Q: The target is a bacterial PIN domain-containing protein: MVIKELRGKTAGLATMIFIYHLEDHPKYVAATEKLFDGIEHGSCRAVTSILTLIELLIKPKREGNLIAVSDYRDLILTFPNLTVMDVDLRVSDIASDLRARYKIRMPDAIQLATAMTGGAQHFITNDDGLKKVKDINIILLDEFPLP

The starting design is a 94-residue minibinder: MSEEEREEAYRRAKERFEEKLRAYRGREELSEEEARELLAAGEAVIAAAPDYIPYSFAFRFLRIVSDLFSAGVLDDEETERKLRRYRDRLFARR

Structure prediction before any mutation:
């Protein structure tokens, strides 16, 4: 079950959400499991930038694991109710505005702009420094119910 | 096996897999025996799974197989075999 705030909504996902899930992060994996389960079954929808795929493929490519590269790509691109968005002109315009106003890192600006362009009401991250961004509602993984 | 019995077997396999995953989390190295026990627990989840395998499990199984390939526990042929076992049940429903 996804948290009540996300029900029926669209959430933008930072790359670290995927990484924590793949790595079984001891603190956050329970939250990411609920989140991805909710997305898969349609409790909420999600959007993320193509940057997420770029970042996830680095390690298996560096290690020469071409089978894992193919499977990561297939899993991400076929995940139900998850949209992977290109960095197009609209995303670029919004990202540059966000970076100029908040002095956040470019990957964060692109992910936030992607969420906004994709119609997300919420952006899920573990980076407390992004709470200063007021253009979209920021939800930290620490805000998910934990044992 | 009834549907209820299959669901219970799946829950047990998943819980055992989670238990082993937690036990090995943060370890710098696993012995080959420990690594293959983790793989076997994951394969037990696949064997007990209903008509399809959830994406959340598929991500975790993929990561484990990939890490063990990178650590030299699995060769190319074993890696492909392990990953093929879930693909037909996951991607076929798409």
């Amino acid at each position: 079950m996804v948290i009540k705030e996300l029900r029926g909504k669209t959430a933008g996902l930072a790359t670290m959400i995927f990484i924590y899930h793949l790595e079984d992060h001891p603190k956050y994996v329970a939250a990411t499991e609920k989140l991805f389960d909710g997305i898969e079954h349609g409790s909420c929808r999600a959007v993320t930038s193509i940057l997420t795929l770029i970042e996830l493929l680095i390690k298996p490519k560096r290690e020469g694991n071409l089978i894992a590269v193919s499977d990561y790509r297939d899993l991400i691109l076929t995940f139900p109710n998850l949209t992977v968005m290109d960095v197009d002109l609209r995303v670029s315009d919004i990202a540059s505005d966000l970076r100029a106003r908040y002095k956040i890192r470019m990957p964060d600006a692109i992910q936030l702009a992607t969420a906004m362009t994709g119609g997300a009401q919420h952006f899920i991250t573990n980076d407390d420094g992004l709470k200063k961004v007021k253009d979209i509602n920021i939800i930290l993984l620490d805000e998910f119910p934990l044992p | 096996m009834s549907e209820e019995e299959r669901e219970e077997a799946y829950r047990r396999a998943k819980e055992r897999f989670e238990e082993k995953l937690r036990a090995y989390r943060g370890r710098e190295e696993l012995s080959e025996e420990e690594a293959r026990e983790l793989l076997a627990a994951g394969e037990a989840v696949i064997a007990a799974a209903p008509d399809y395998i959830p994406y959340s499990f598929a991500f975790r199984f993929l990561r484990i197989v990939s890490d063990l390939f990178s650590a030299g526990v699995l060769d190319d042929e074993e890696t492909e075999r392990k990953l093929r076992r879930y693909r037909d049940r996951l991607f076929a429903r798409r």

How does it sit on the target?

A: The structures and outcomes here are all predictions, with no experimental measurements behind them. The binder's third helix lays Tyr55, Phe59 and Leu62 across a largely hydrophobic patch that includes target Leu22, Tyr72, Leu75 and Phe79. Around it, binder Arg25, Arg60, Asp67 and Arg87 form salt bridges.

Q: What do R60K, T79Q and Y86K do together?

A: They give a large predicted gain, and this mutant becomes the current lead. Binder Lys60 keeps arginine's salt bridges to target Asp24 and Glu33, but leans on Glu33 instead of His21. In helix 4, Gln79 hydrogen-bonds to target Asn65 and touches Ile67, where threonine had no lasting contact. Lys86 turns a hydrogen bond with target Asp71 into a salt bridge. Better polar pairing may explain the gain, though no mutation can be credited alone.

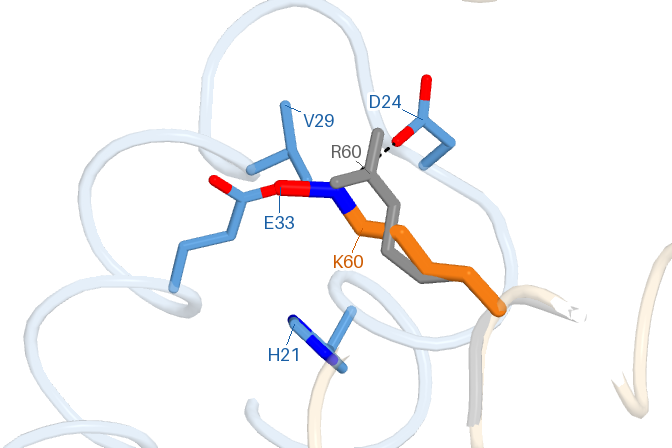
R60K beside target His21, Asp24 and Glu33, with the old side chain gray, the new one orange and target residues blue. Throughout, dashed lines are the polar contacts of just the one model drawn; only those that persist from model to model count as bonds in the text.

Q: What about Y55E in helix 3?

A: It is a large predicted loss, with no reliable placement of the binder. Tyr55 rests against target Glu40, Leu75, Thr78, Phe79 and Pro80 and hydrogen-bonds to Thr78. Glutamate probably suffers both from lacking the ring and from bringing a negative charge near target Glu40.

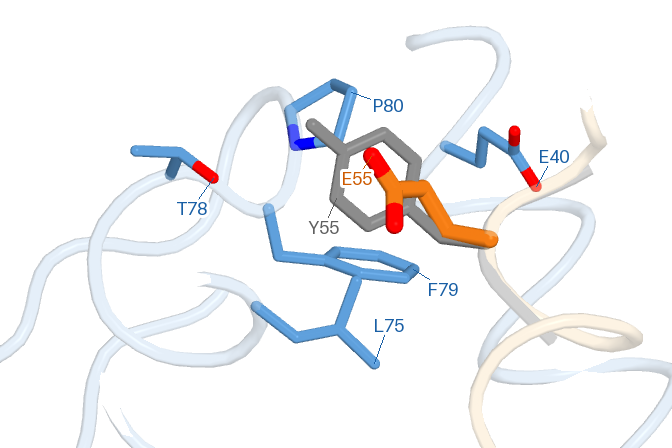
Y55E with target Glu40, Leu75, Thr78, Phe79 and Pro80.

Q: How does the mutant with R25V, A58G and L62Q fare?

A: It shows a predicted loss. Val25, in a binder loop, still touches target Asp24 but gives up arginine's salt bridge. Position 58 only grazes target Leu75 either way. Gln62 adds a hydrogen bond to target Tyr72 and drops leucine's contact with Ala68. The missing charge, a helix-loosening glycine or a polar group on a greasy surface could each be responsible.

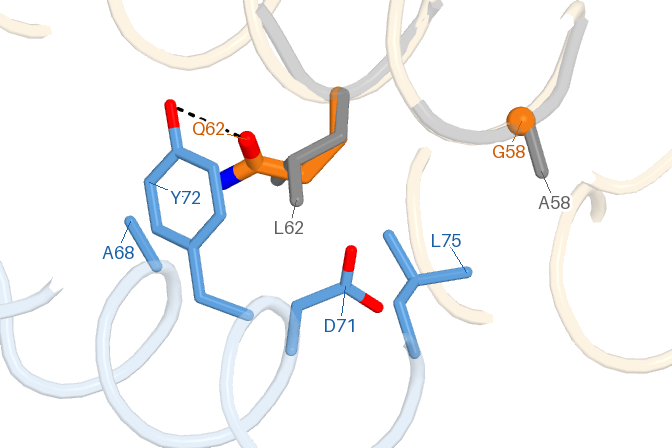
L62Q and A58G with target Ala68, Asp71, Tyr72 and Leu75.

Q: And F69I with L83V?

A: A large predicted loss follows, and the binding mode becomes uncertain. In the current lead, Phe69 in helix 3 lies against target Asn65, and Leu83 in helix 4 against target Asp71. Both replacements are smaller and beta-branched, which may weaken packing or the helices themselves.

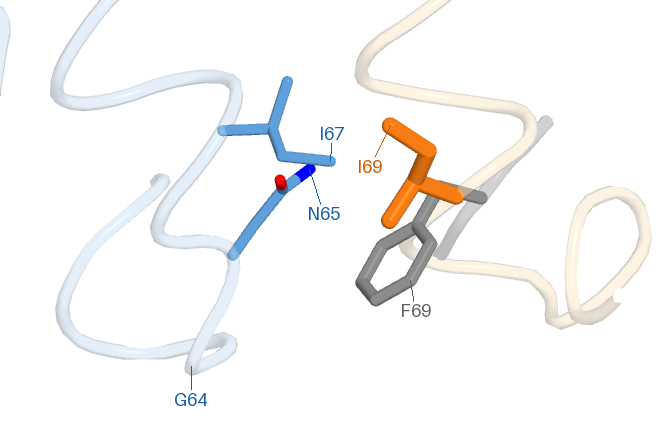
F69I with target Gly64, Asn65 and Ile67.

Q: What does F69N do alone?

A: It also brings a large predicted loss. Asn69 fails to hold the ring's contact with target Asn65, and the binder shifts. Its Tyr55 loses packing against target Thr78, and its Leu62 against target Ala68 and Tyr72. Despite new contacts from the binder's tail, this suggests that the ring helps seat helix 3.

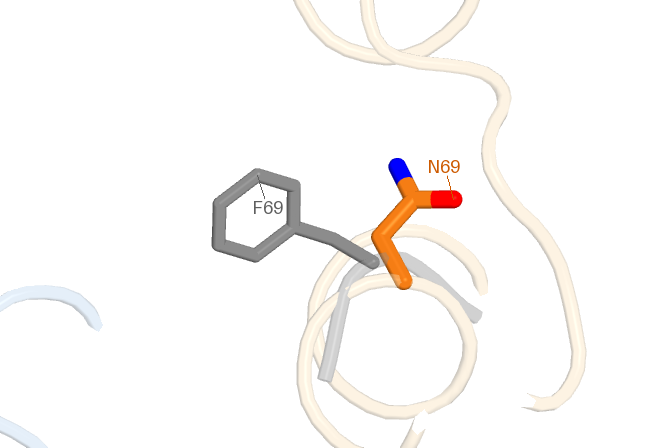
F69N, with the old binder overlaid on the new pose.

Q: What happens with I53A and K60R?

A: The predicted loss is large, leaving no dependable model of the complex. Binder Ile53, in a loop, only brushes target Glu40, while Lys60 pairs with target Asp24 and Glu33. Arginine makes those same bridges in the starting design, so the contacts don't explain the result. Ile53 might support the binder's own shape, but its effect isn't isolated.

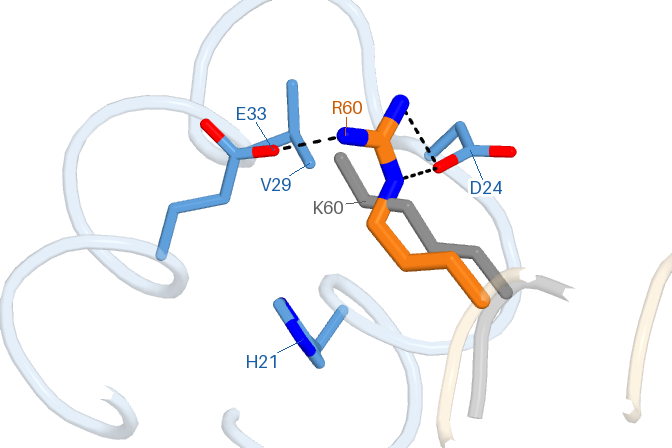
K60R with target His21, Asp24, Val29 and Glu33.

Q: And F69Y?

A: That is a predicted gain, so Tyr69 joins the current lead. It meets target Asn65 as phenylalanine does, while binder Lys60 now rests on target His21 rather than Glu33. Tyrosine keeps the ring that isoleucine and asparagine lack, and its hydroxyl may suit this polar edge, though no new hydrogen bond appears.

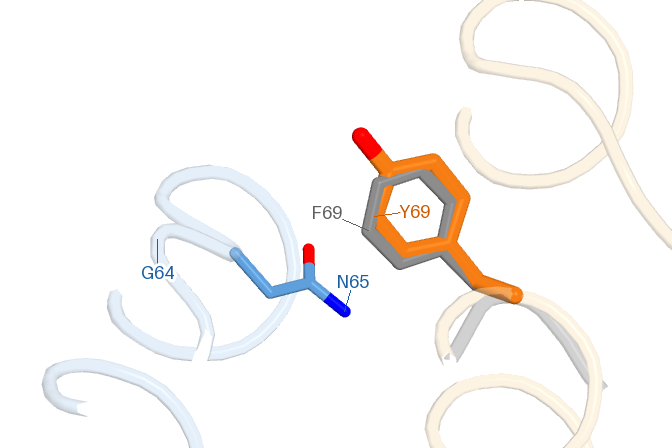
F69Y with target Gly64 and Asn65.

Q: What comes of S66Y plus L83Y?

A: The pair produces a large predicted loss, and no convincing docked arrangement. Binder Ser66 in helix 3 hydrogen-bonds to target Asn65, and Leu83 sits against target Asp71. Two bulky rings may crowd this part of the interface, although either could be the main problem.

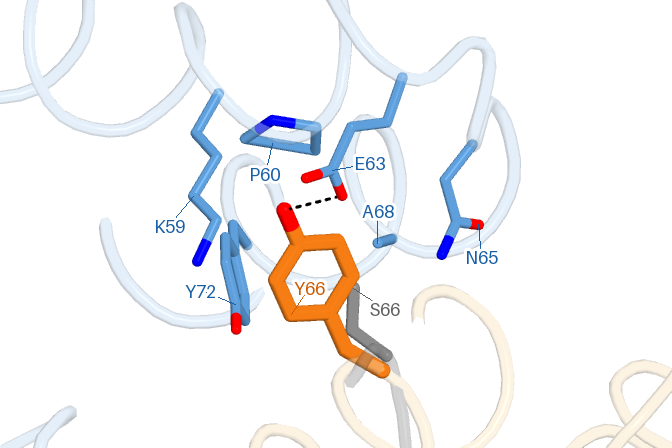
S66Y with target Lys59, Glu63, Asn65, Ala68 and Tyr72.

Q: How about A58L?

A: It too is a large predicted loss, with the binder's position unresolved. Ala58 in helix 3 scarcely reaches target Leu75, but little contact need not mean spare room. Leucine may push against the target or against neighboring binder side chains.

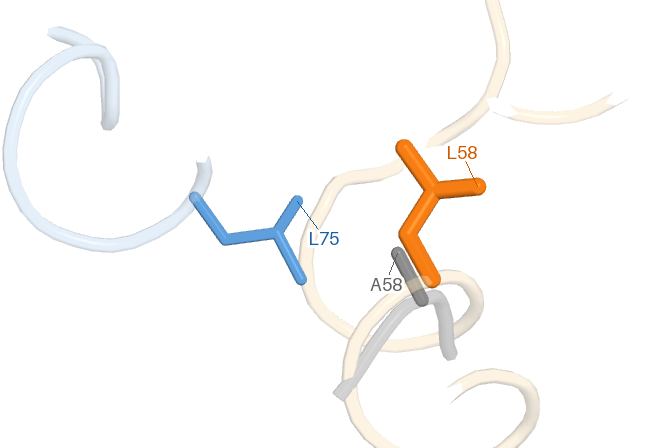
A58L with target Leu75.

Q: What do Y24W and F59M do?

A: They yield a predicted gain, and both enter the current lead. Position 24 in helix 1 has no persistent target contact before or after. Met59 keeps phenylalanine's contacts with target Leu22 and Leu75, and trades Ile76 and Phe79 for His21 and Phe36. A flexible hydrophobic chain may fit this patch better, but Trp24 could also contribute through the binder's fold.

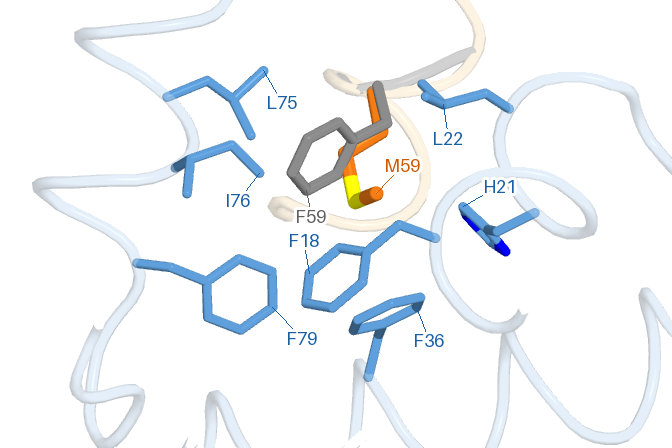
F59M with target His21, Leu22, Phe36, Leu75, Ile76 and Phe79.

Q: And D67S with Q79R?

A: This mutant suffers a large predicted loss. Ser67 in helix 3 gives up the salt bridge to target Lys59. Arg79 touches target Ile67 but lacks glutamine's hydrogen bond to Asn65. Losing these pairings plausibly matters, and with binder Arg63 already near target Lys59, removing an acid may leave their repulsion less well offset.

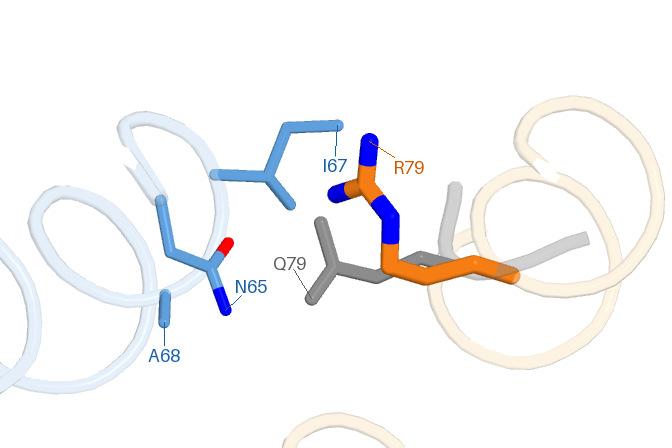
Q79R with target Asn65, Ile67 and Ala68.

Q: What about L21I and R87Q?

A: The prediction is essentially unchanged, and the current lead stays. Ile21 in helix 1 touches target Asp24 just as leucine does. Gln87 exchanges a salt bridge with target Asp71 for a hydrogen bond to Asp74. Binder Arg93 gains a bridge to target Asp74 while Lys60 loses one to target Glu33, so the changes may cancel.

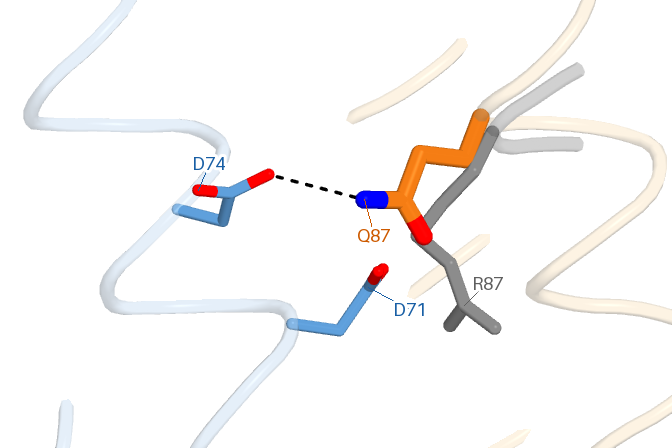
R87Q with target Asp71 and Asp74.

Q: What does D76R do in helix 4?

A: It is neutral in the prediction and isn't kept. Either side chain only skims target Ile67, so the reversed charge probably lies too far out to matter.

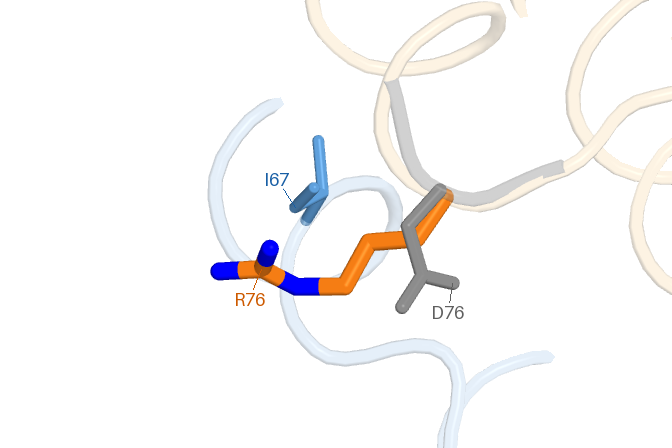
D76R with target Ile67.

Q: How does Y55Q fare?

A: It comes out as a large predicted loss. Gln55 retains hydrogen bonds to target Glu40 and Thr78 and still touches Leu75, Phe79 and Pro80, but no longer packs against Glu40 or Thr78. Binder Met59 also slips from target His21 and Phe36 toward Phe79. Since neutral glutamine fares badly as well as glutamate, the broad aromatic surface seems to be what counts.

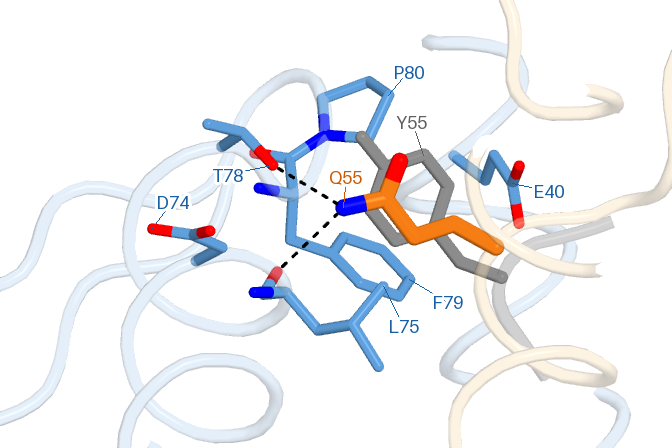
Y55Q with target Glu40, Leu75, Thr78, Phe79 and Pro80.

Q: And R25Y, Y55T and L62F together?

A: They cause a large predicted loss, with no trustworthy fit to the target. Tyr25 cannot make arginine's salt bridge to target Asp24, Thr55 lacks the ring, and Phe62 adds bulk where leucine meets target Asp71 and Tyr72. The single mutations at position 55 make Y55T a likely contributor, though its share is unknown.

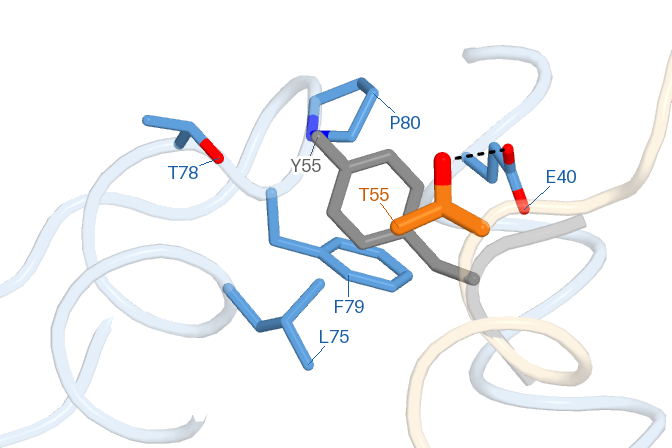
Y55T with target Glu40, Leu75, Thr78, Phe79 and Pro80.

Q: Which design is best overall?

A: The one carrying Y24W, F59M, R60K, F69Y, T79Q and Y86K, a large predicted gain over the start with a confidently modelled interface: MSEEEREEAYRRAKERFEEKLRAWRGREELSEEEARELLAAGEAVIAAAPDYIPYSFAMKFLRIVSDLYSAGVLDDEEQERKLRRKRDRLFARR

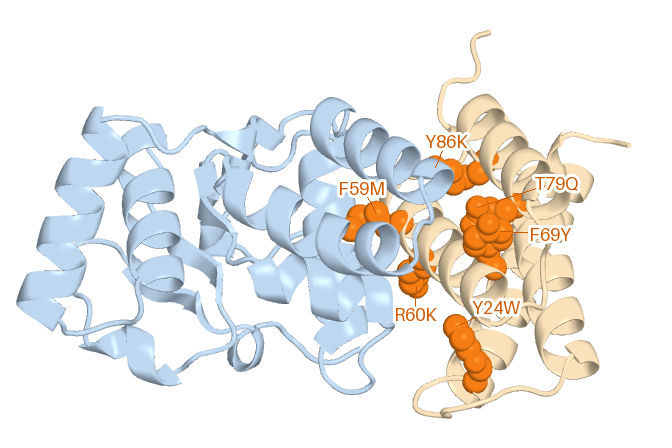
The final complex, with the target pale blue, the binder pale orange and side chains that differ from the start as orange spheres.

Q: What does this target want from a binder?

A: The predictions favor a hydrophobic center on helix 3. That means aromatic Tyr55 against target Leu75, Thr78, Phe79 and Pro80, a nonpolar chain such as Met59 by target Leu22 and Phe36, and Leu62 by target Tyr72. At binder position 69 they favor a ring, preferably tyrosine, beside target Asn65.

Around that center they favor complementary polar groups, though this evidence comes from combined mutations. Binder Arg25 and Lys60 face the target's acidic Asp24 and Glu33 patch, Lys86 and Arg87 pair with target Asp71, and Asp67 pairs with target Lys59. Binder Ser66 and Gln79 hydrogen-bond to target Asn65.

Binder positions 21, 76 and 87 appear to tolerate some change. The predictions argue against removing the rings at 55 or 69 and against enlarging Ala58, and more tentatively against bulky residues at 66 and 83 or giving up the polar pairings at 67 and 79.